The starting design was a helical minibinder of 74 residues, set against profilin, an actin-binding protein, from sea urchins (Euechinoidea).

Starting binder: MSLLERALEVFKKLAKGEIRHEDPEGREEYKRILKEVKEKASEEVKEKVAEYFFKNKKKYSDEIIGSVLMYLFA

Target: MMDQSRYWEDFVNEKLVQGGAVTGICLVSHQGVCLYSMGLLKDFEKTCDVKQILHLFNDSRKQKTSLLSVYVTGQGSLSFQVHQQTNCSLIATSAGSHIGLLMGNLPHGILACTYTHREPEIGRAKKQFEEVCRLLRS

A model of the two together, with the target as the first chain:
């Protein structure tokens, strides 16, 4: 069977990991298959069903999520306060642990990453995440 | 032509600029082939397509690489 994670690894390392701001990554297909994971999001599948995440993006008009529970490797489930949410992206932060969370809905999957929630890492992580999402949506 | 041959030809055209990501028709053309490989190709053909693409990855723009990853491997 073809190991698909190797084809993602170079792209992800070059585009998200460089610069040191991003601490965890999970890319999951809309069918719930983990395509790539690393760092603090290596156990992201313990968080929830992909259908719940897709519902969050597809139904954002009816109800905005204020808190999101995410399993963080080594720390268990943490609550993240959602600060911004659109129909295809969200930005959230963990109270007290300096972990930021970015999530994006893509044509065939969901990309999530954690980052160090302090300057200058905030700006760097957001810029890198936005560019990766642009490339994967293009 | 076989599906393998059609996929490799599309990648060769992308490298030469005969199909361009910036052109909507060109973009639709190669994405259609990627989807066909994803949905219909044998595991052996998928591996050969992937190996060719990643061996030649430096010939493609980041936009093409992102599209190939999303359409072929997601």
């Amino acid at each position: 069977m073809m190991d698909q994670s190797r084809y993602w690894e170079d792209f992800v390392n070059e585009k998200l990991v460089q610069g040191g701001a991003v601490t965890g990554i999970c890319l999951v297909s809309h069918q719930g298959v983990c395509l790539y994971s690393m760092g603090l999001l290596k156990d992201f599948e313990k968080t929830c069903d992909v259908k719940q995440i897709l519902h969050l993006f597809n139904d954002s008009r009816k109800q905005k999520t204020s808190l999101l529970s995410v399993y963080v490797t080594g720390q268990g489930s943490l609550s993240f306060q959602v600060h911004q949410q659109t129909n295809c992206s969200l930005i959230a932060t963990s109270a007290g642990s300096h972990i930021g969370l970015l999530m994006g809905n893509l044509p065939h999957g969901i990309l999530a990453c954690t980052y160090t929630h302090r300057e200058p890492e905030i700006g760097r992580a957001k810029k890198q995440f936005e560019e990766v999402c642009r490339l994967l949506r293009s | 032509m076989s599906l393998l041959e059609r996929a490799l030809e599309v990648f060769k055209k992308l490298a030469k600029g005969e199909i361009r990501h910036e052109d909507p028709e060109g973009r639709e053309e190669y994405k259609r082939i990627l989807k066909e490989v994803k949905e219909k190709a044998s595991e052996e053909v998928k591996e050969k397509v992937a190996e060719y693409f990643f061996k030649n990855k430096k010939k493609y723009s980041d936009e093409i690489i992102g599209s190939v990853l999303m359409y072929l491997f997601a």

All structures and effects described here are computed predictions, plausible but untested by experiment.

Binder helix 4 supplied most of the interface. Its I65, L69 and F73 covered an aromatic patch formed by the target's Y7, W8 and F11, while its M70 reached toward the target's L106 to H108 stretch. At the edge, binder D62 and E63 made salt bridges with target K15 and R134, respectively. Binder helix 3 ran along the target's N-terminal end. Each variant was made from the best design so far, called the template.

## Variant 1: M70->F

M70->F, in helix 4, came out far behind in the prediction. Methionine had nestled among target W8, L106, P107, H108 and L136, whereas phenylalanine kept only P107 and H108. A rigid ring probably suited this pocket less well than a flexible chain.

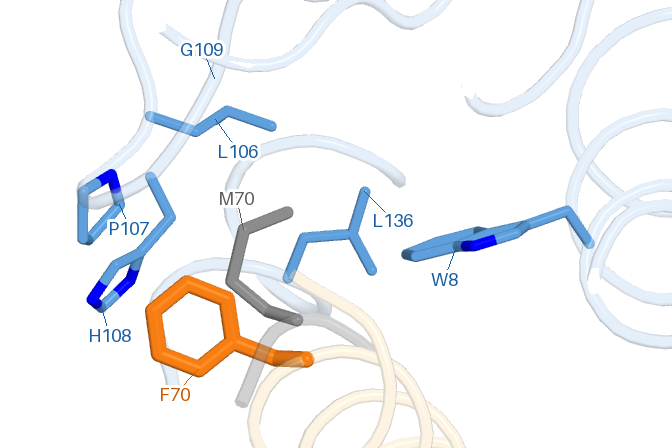
M70->F by target W8, L106 to G109 and L136, with the old side chain gray, the new one orange and target residues blue. Dashes in these pictures mark polar contacts in a single prediction; the text goes by what most predictions agree on, which may be fewer bonds.

## Variant 2: E43->V

E43->V, in helix 3, was expected to hurt badly. Both side chains touched target M1, but the binder shifted. Its E47 and E51 moved against target Y7, while its H21 and K31 let go of target S138. Valine's poor helix propensity may have contributed.

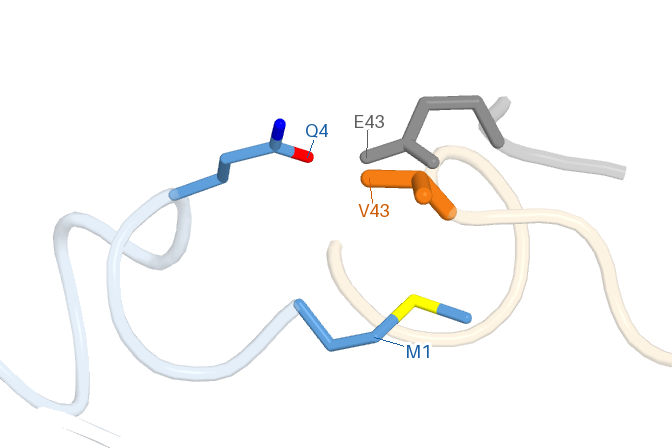
E43->V near target M1 and Q4, with the old binder overlaid on the new pose.

## Variant 3: R27->W

The helix 2 change R27->W was predicted to be very harmful. Arginine had only grazed target S138, yet with tryptophan the binder could not be placed reliably. So faint a contact does not explain the loss.

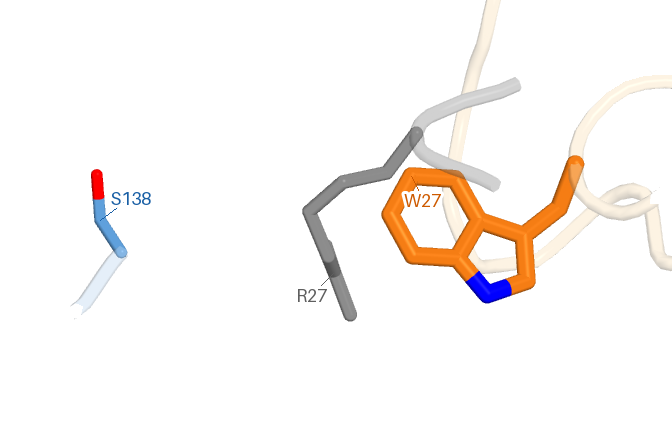
R27->W near target S138, with the variant overlaid on the template's pose.

## Variant 4: H21->F and M70->F

Pairing H21->F, in a loop, with M70->F put the variant far behind in the prediction. Binder F21 touched target S138 as histidine had, and F70 kept the pocket contacts except target P107. Binder K31 and E63 both lost hydrogen bonds to S138. M70->F had been costly alone, so the effect of H21->F remained unclear.

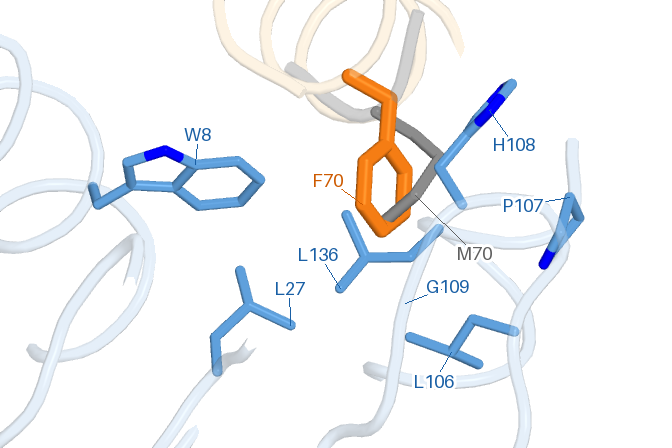
M70->F among target W8, L27, L106 to G109 and L136.

## Variant 5: F54->L

With F54->L in helix 3, the design was predicted to bind much more weakly. Leucine still met target Y7, though binder E63 lost its backbone hydrogen bond to target S138. The broad face of phenylalanine plausibly matched the tyrosine better.

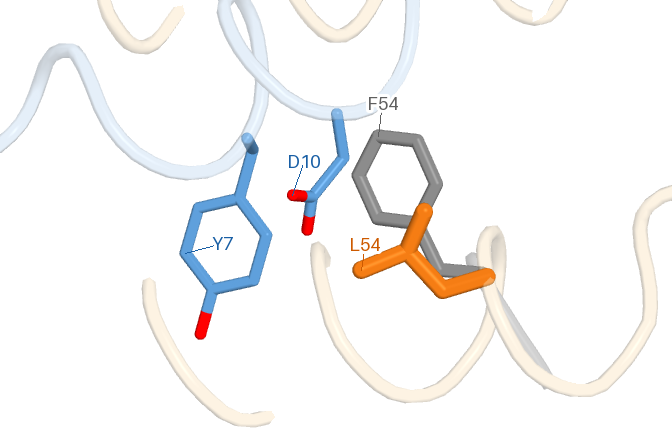
F54->L beside target Y7 and D10, with the old binder overlaid on the new pose.

## Variant 6: M70->E

M70->E was expected to hurt severely. The variant had no dependable binding arrangement. Methionine's neighbours on the target had been mostly nonpolar, and burying a carboxylate there would likely strip its water with little compensation.

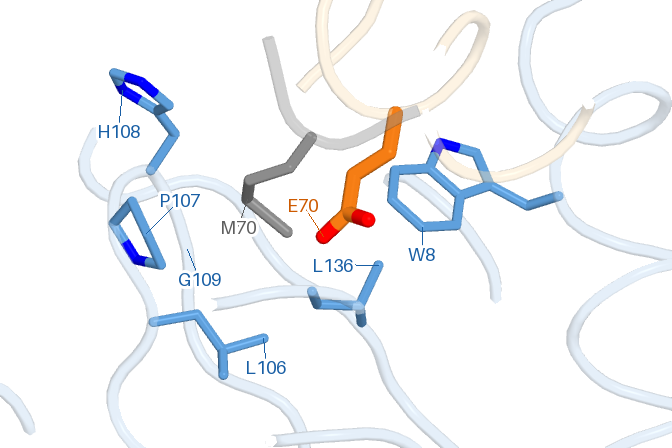
M70->E overlaid on the template's pose, by target W8, L106 to G109 and L136.

## Variant 7: D62->E and A74->R

Together, D62->E in helix 4 and A74->R at the C-terminus were predicted to be harmful. The longer glutamate kept target K15 and L135 as partners but approached target E14 and E131, suggesting charge repulsion. Arginine rested against target H108, as alanine had. Neither change was tested alone.

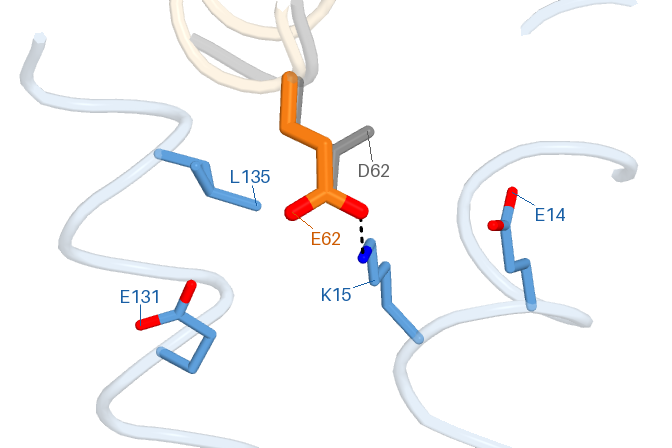
D62->E among target E14, K15, E131 and L135.

## Variant 8: L69->V

The prediction placed L69->V, in helix 4, far behind. Leucine had spanned target Y7, W8 and F11, and the shorter valine no longer reached Y7. A new contact between binder A74 and target W8 apparently could not make up for it.

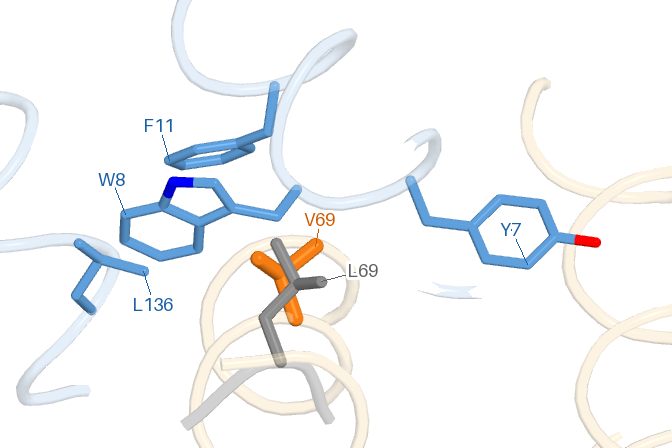
L69->V facing target Y7, W8, F11 and L136.

## Variant 9: E51->W

E51->W, in helix 3, was expected to hurt. Tryptophan merely brushed target Y7, like the glutamate before it, so the large ring added no real packing. The contacts left the decline unexplained.

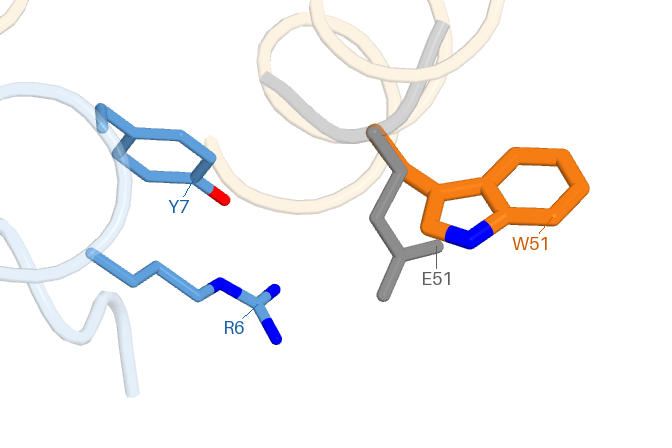
E51->W near target R6 and Y7.

## Variant 10: D62->H

D62->H was predicted to be harmless but no improvement, so the template stayed. Histidine replaced the salt bridge to target K15 with hydrogen bonds to target E14 and K15, and still lay against target L135. Hydrogen bonding could apparently stand in for the charge pair.

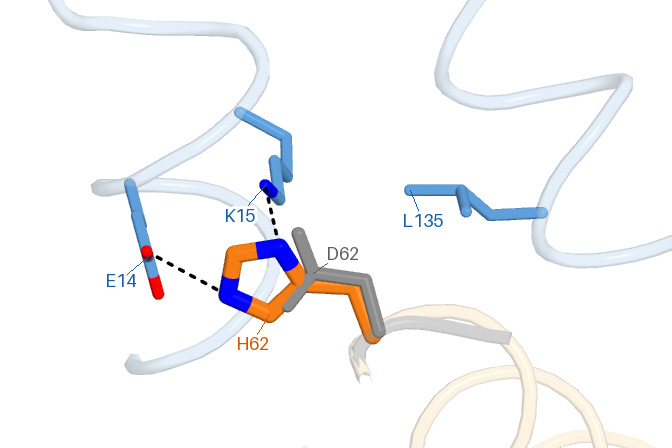
D62->H beside target E14, K15 and L135.

## Variant 11: F73->L

F73->L, at the end of helix 4, came out ahead in the prediction and was carried forward. Leucine kept target Q4 and Y7 but gave up W8. Binder Y71 gained target P107, while binder E63 lost its backbone hydrogen bond to target S138. The smaller side chain may have let the helix settle more comfortably.

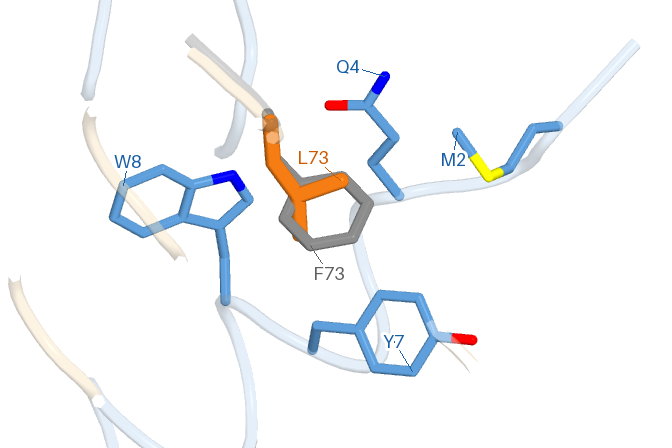
F73->L among target M2, Q4, Y7 and W8.

## Variant 12: L69->V

On the template carrying L73, L69->V was again predicted to be very harmful. Valine held target W8, F11 and L136 but lost Y7. Seeing the same loss in both backgrounds suggested that leucine's reach mattered.

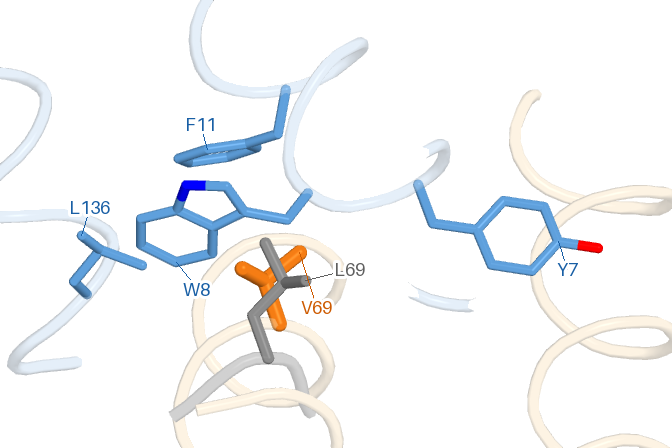
L69->V against target Y7, W8, F11 and L136.

## Variant 13: K35->F and V45->T

The variant with K35->F in helix 2 and V45->T in helix 3 was predicted to bind more tightly, and both changes entered the template. Lysine had made no lasting target contact, but phenylalanine lay against target H108, a plausible pairing of rings. Binder L73 also gained a backbone hydrogen bond to target W8. Neither valine nor threonine at binder position 45 engaged the target steadily, though the benefit could not be assigned to either change alone.

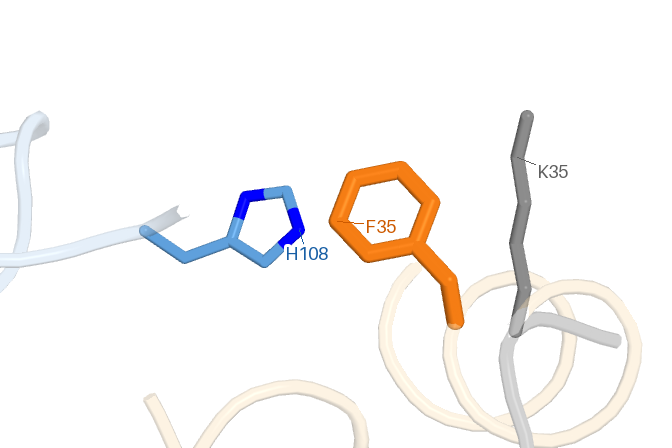
K35->F beside target H108.

## Variant 14: I65->V and M70->F

Combining I65->V and M70->F in helix 4 was expected to hurt greatly. Valine still touched target F11, and phenylalanine added target W8 to methionine's contacts in this template. However, binder Y71 lost target H108 and binder L73 lost its hydrogen bond to W8, perhaps because the ring displaced its neighbours. The share due to I65->V was unknown.

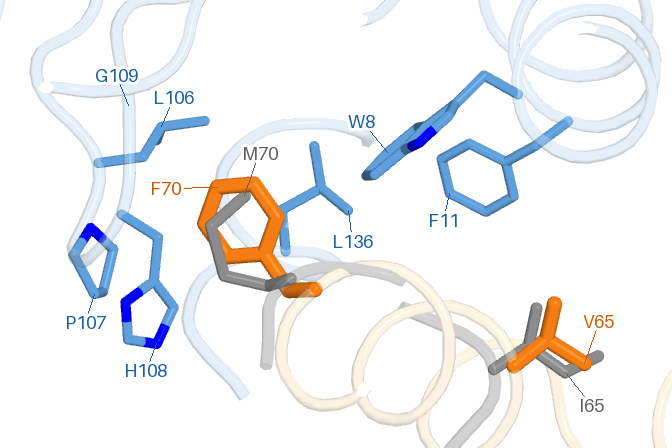
M70->F and I65->V with target W8, F11, L106 to G109 and L136.

## Variant 15: F35->I

F35->I came out about level in the prediction, and the template kept F35. Isoleucine lost the contact with target H108, and binder L73's hydrogen bond to target W8 disappeared too. Neither interaction therefore seemed essential, which cautions against crediting the earlier gain to ring packing.

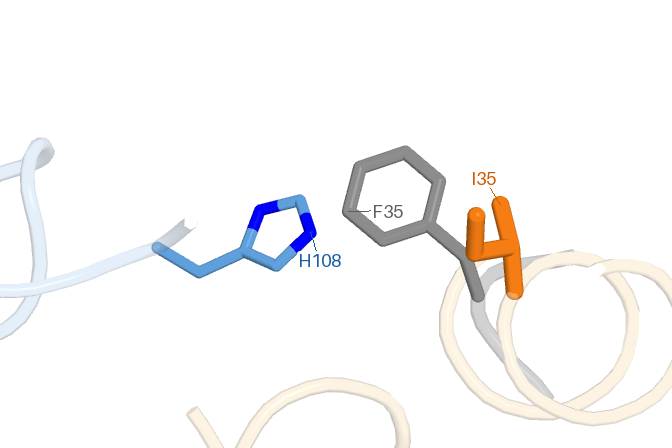
F35->I near target H108.

## Variant 16: H21->R and E43->P

With H21->R and E43->P, the design was predicted to bind more weakly. Arginine only skimmed target S138, where histidine had packed, and proline lost glutamate's faint contact with target M2. Binder F35 and L73 also parted from target H108 and W8, respectively. Proline may have disturbed helix 3, but the two effects were not separated.

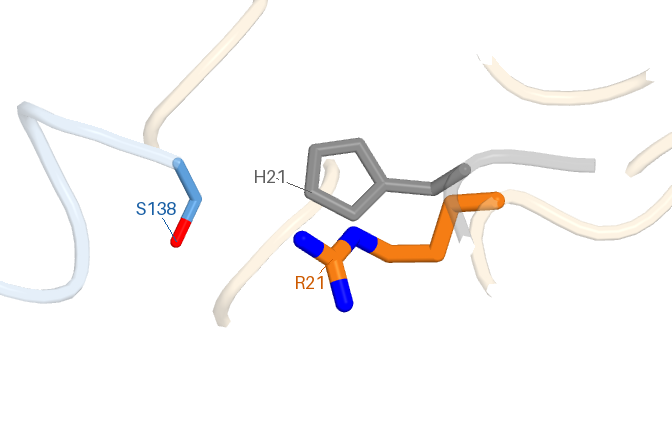
H21->R near target S138.

## Variant 17: E47->Q

E47->Q, in helix 3, was predicted to be neutral and was not kept. Glutamine stayed against target M2 without glutamate's hydrogen bond to its backbone, suggesting that this bond contributed little.

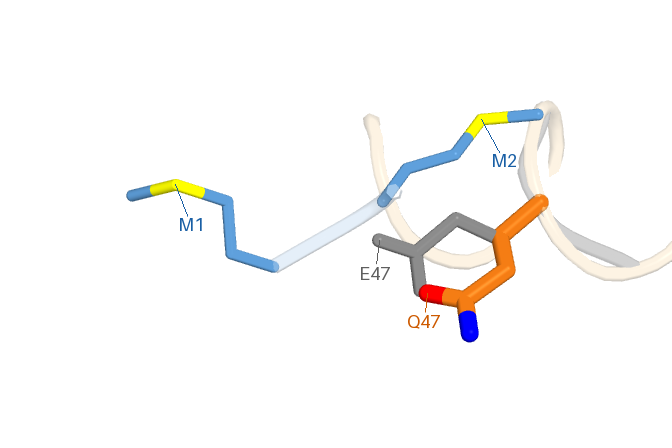
E47->Q beside target M1 and M2.

## Variant 18: M70->F

Tried alone on the current template, M70->F once more came out far behind in the prediction. The ring gained target W8 and L27 but lost P107. Binder F35 left target H108, and binder L73's backbone hydrogen bond moved from target W8 to Q4. Phenylalanine's contacts varied between backgrounds while the penalty persisted, pointing to a poor fit of shape more than any single lost contact.

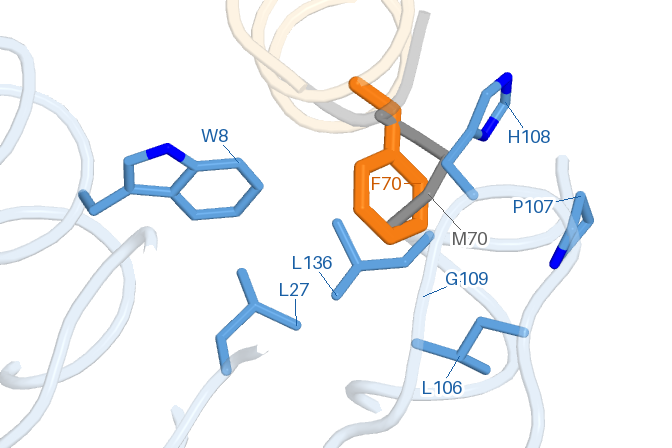
M70->F surrounded by target W8, L27, L106 to G109 and L136.

## What this target wants from a binder

The best design was variant 13, carrying K35->F, V45->T and F73->L, and it came out far ahead of the start in the prediction.

Final binder: MSLLERALEVFKKLAKGEIRHEDPEGREEYKRILFEVKEKASEETKEKVAEYFFKNKKKYSDEIIGSVLMYLLA

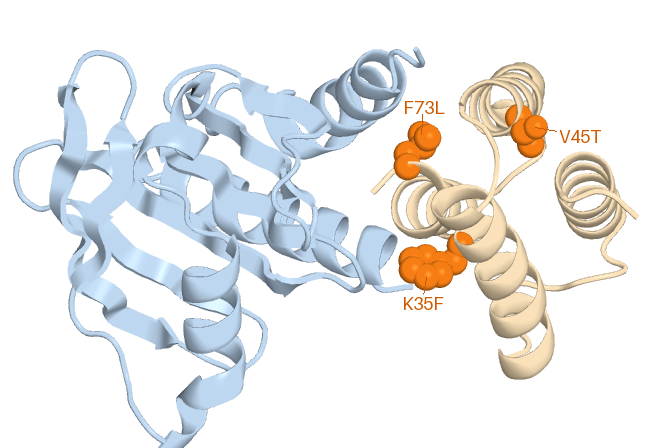
The final complex, with the target pale blue, the binder pale orange and side chains that differ from the start as orange spheres.

The predictions favored a closely fitted hydrophobic face over target Y7, W8 and F11. On the binder, that meant phenylalanine over leucine at 54, leucine over valine at 69, and leucine over phenylalanine at 73, with I65 alongside. For the pocket lined by target L106, P107, H108 and L136, they strongly preferred flexible methionine at binder position 70 to phenylalanine or glutamate.

Parts of the binder's rim were more forgiving, accepting aspartate or histidine at 62, glutamate or glutamine at 47, and phenylalanine or isoleucine at 35 together with T45. The best design also kept binder E63 paired with target R134, and binder H21 and K31 against target S138.

Elsewhere on the binder, the predictions argued against tryptophan at 27 or 51 and valine at 43. Proline at 43 and glutamate at 62, close to the target's acidic residues, also looked worth avoiding, though each was seen only alongside another change.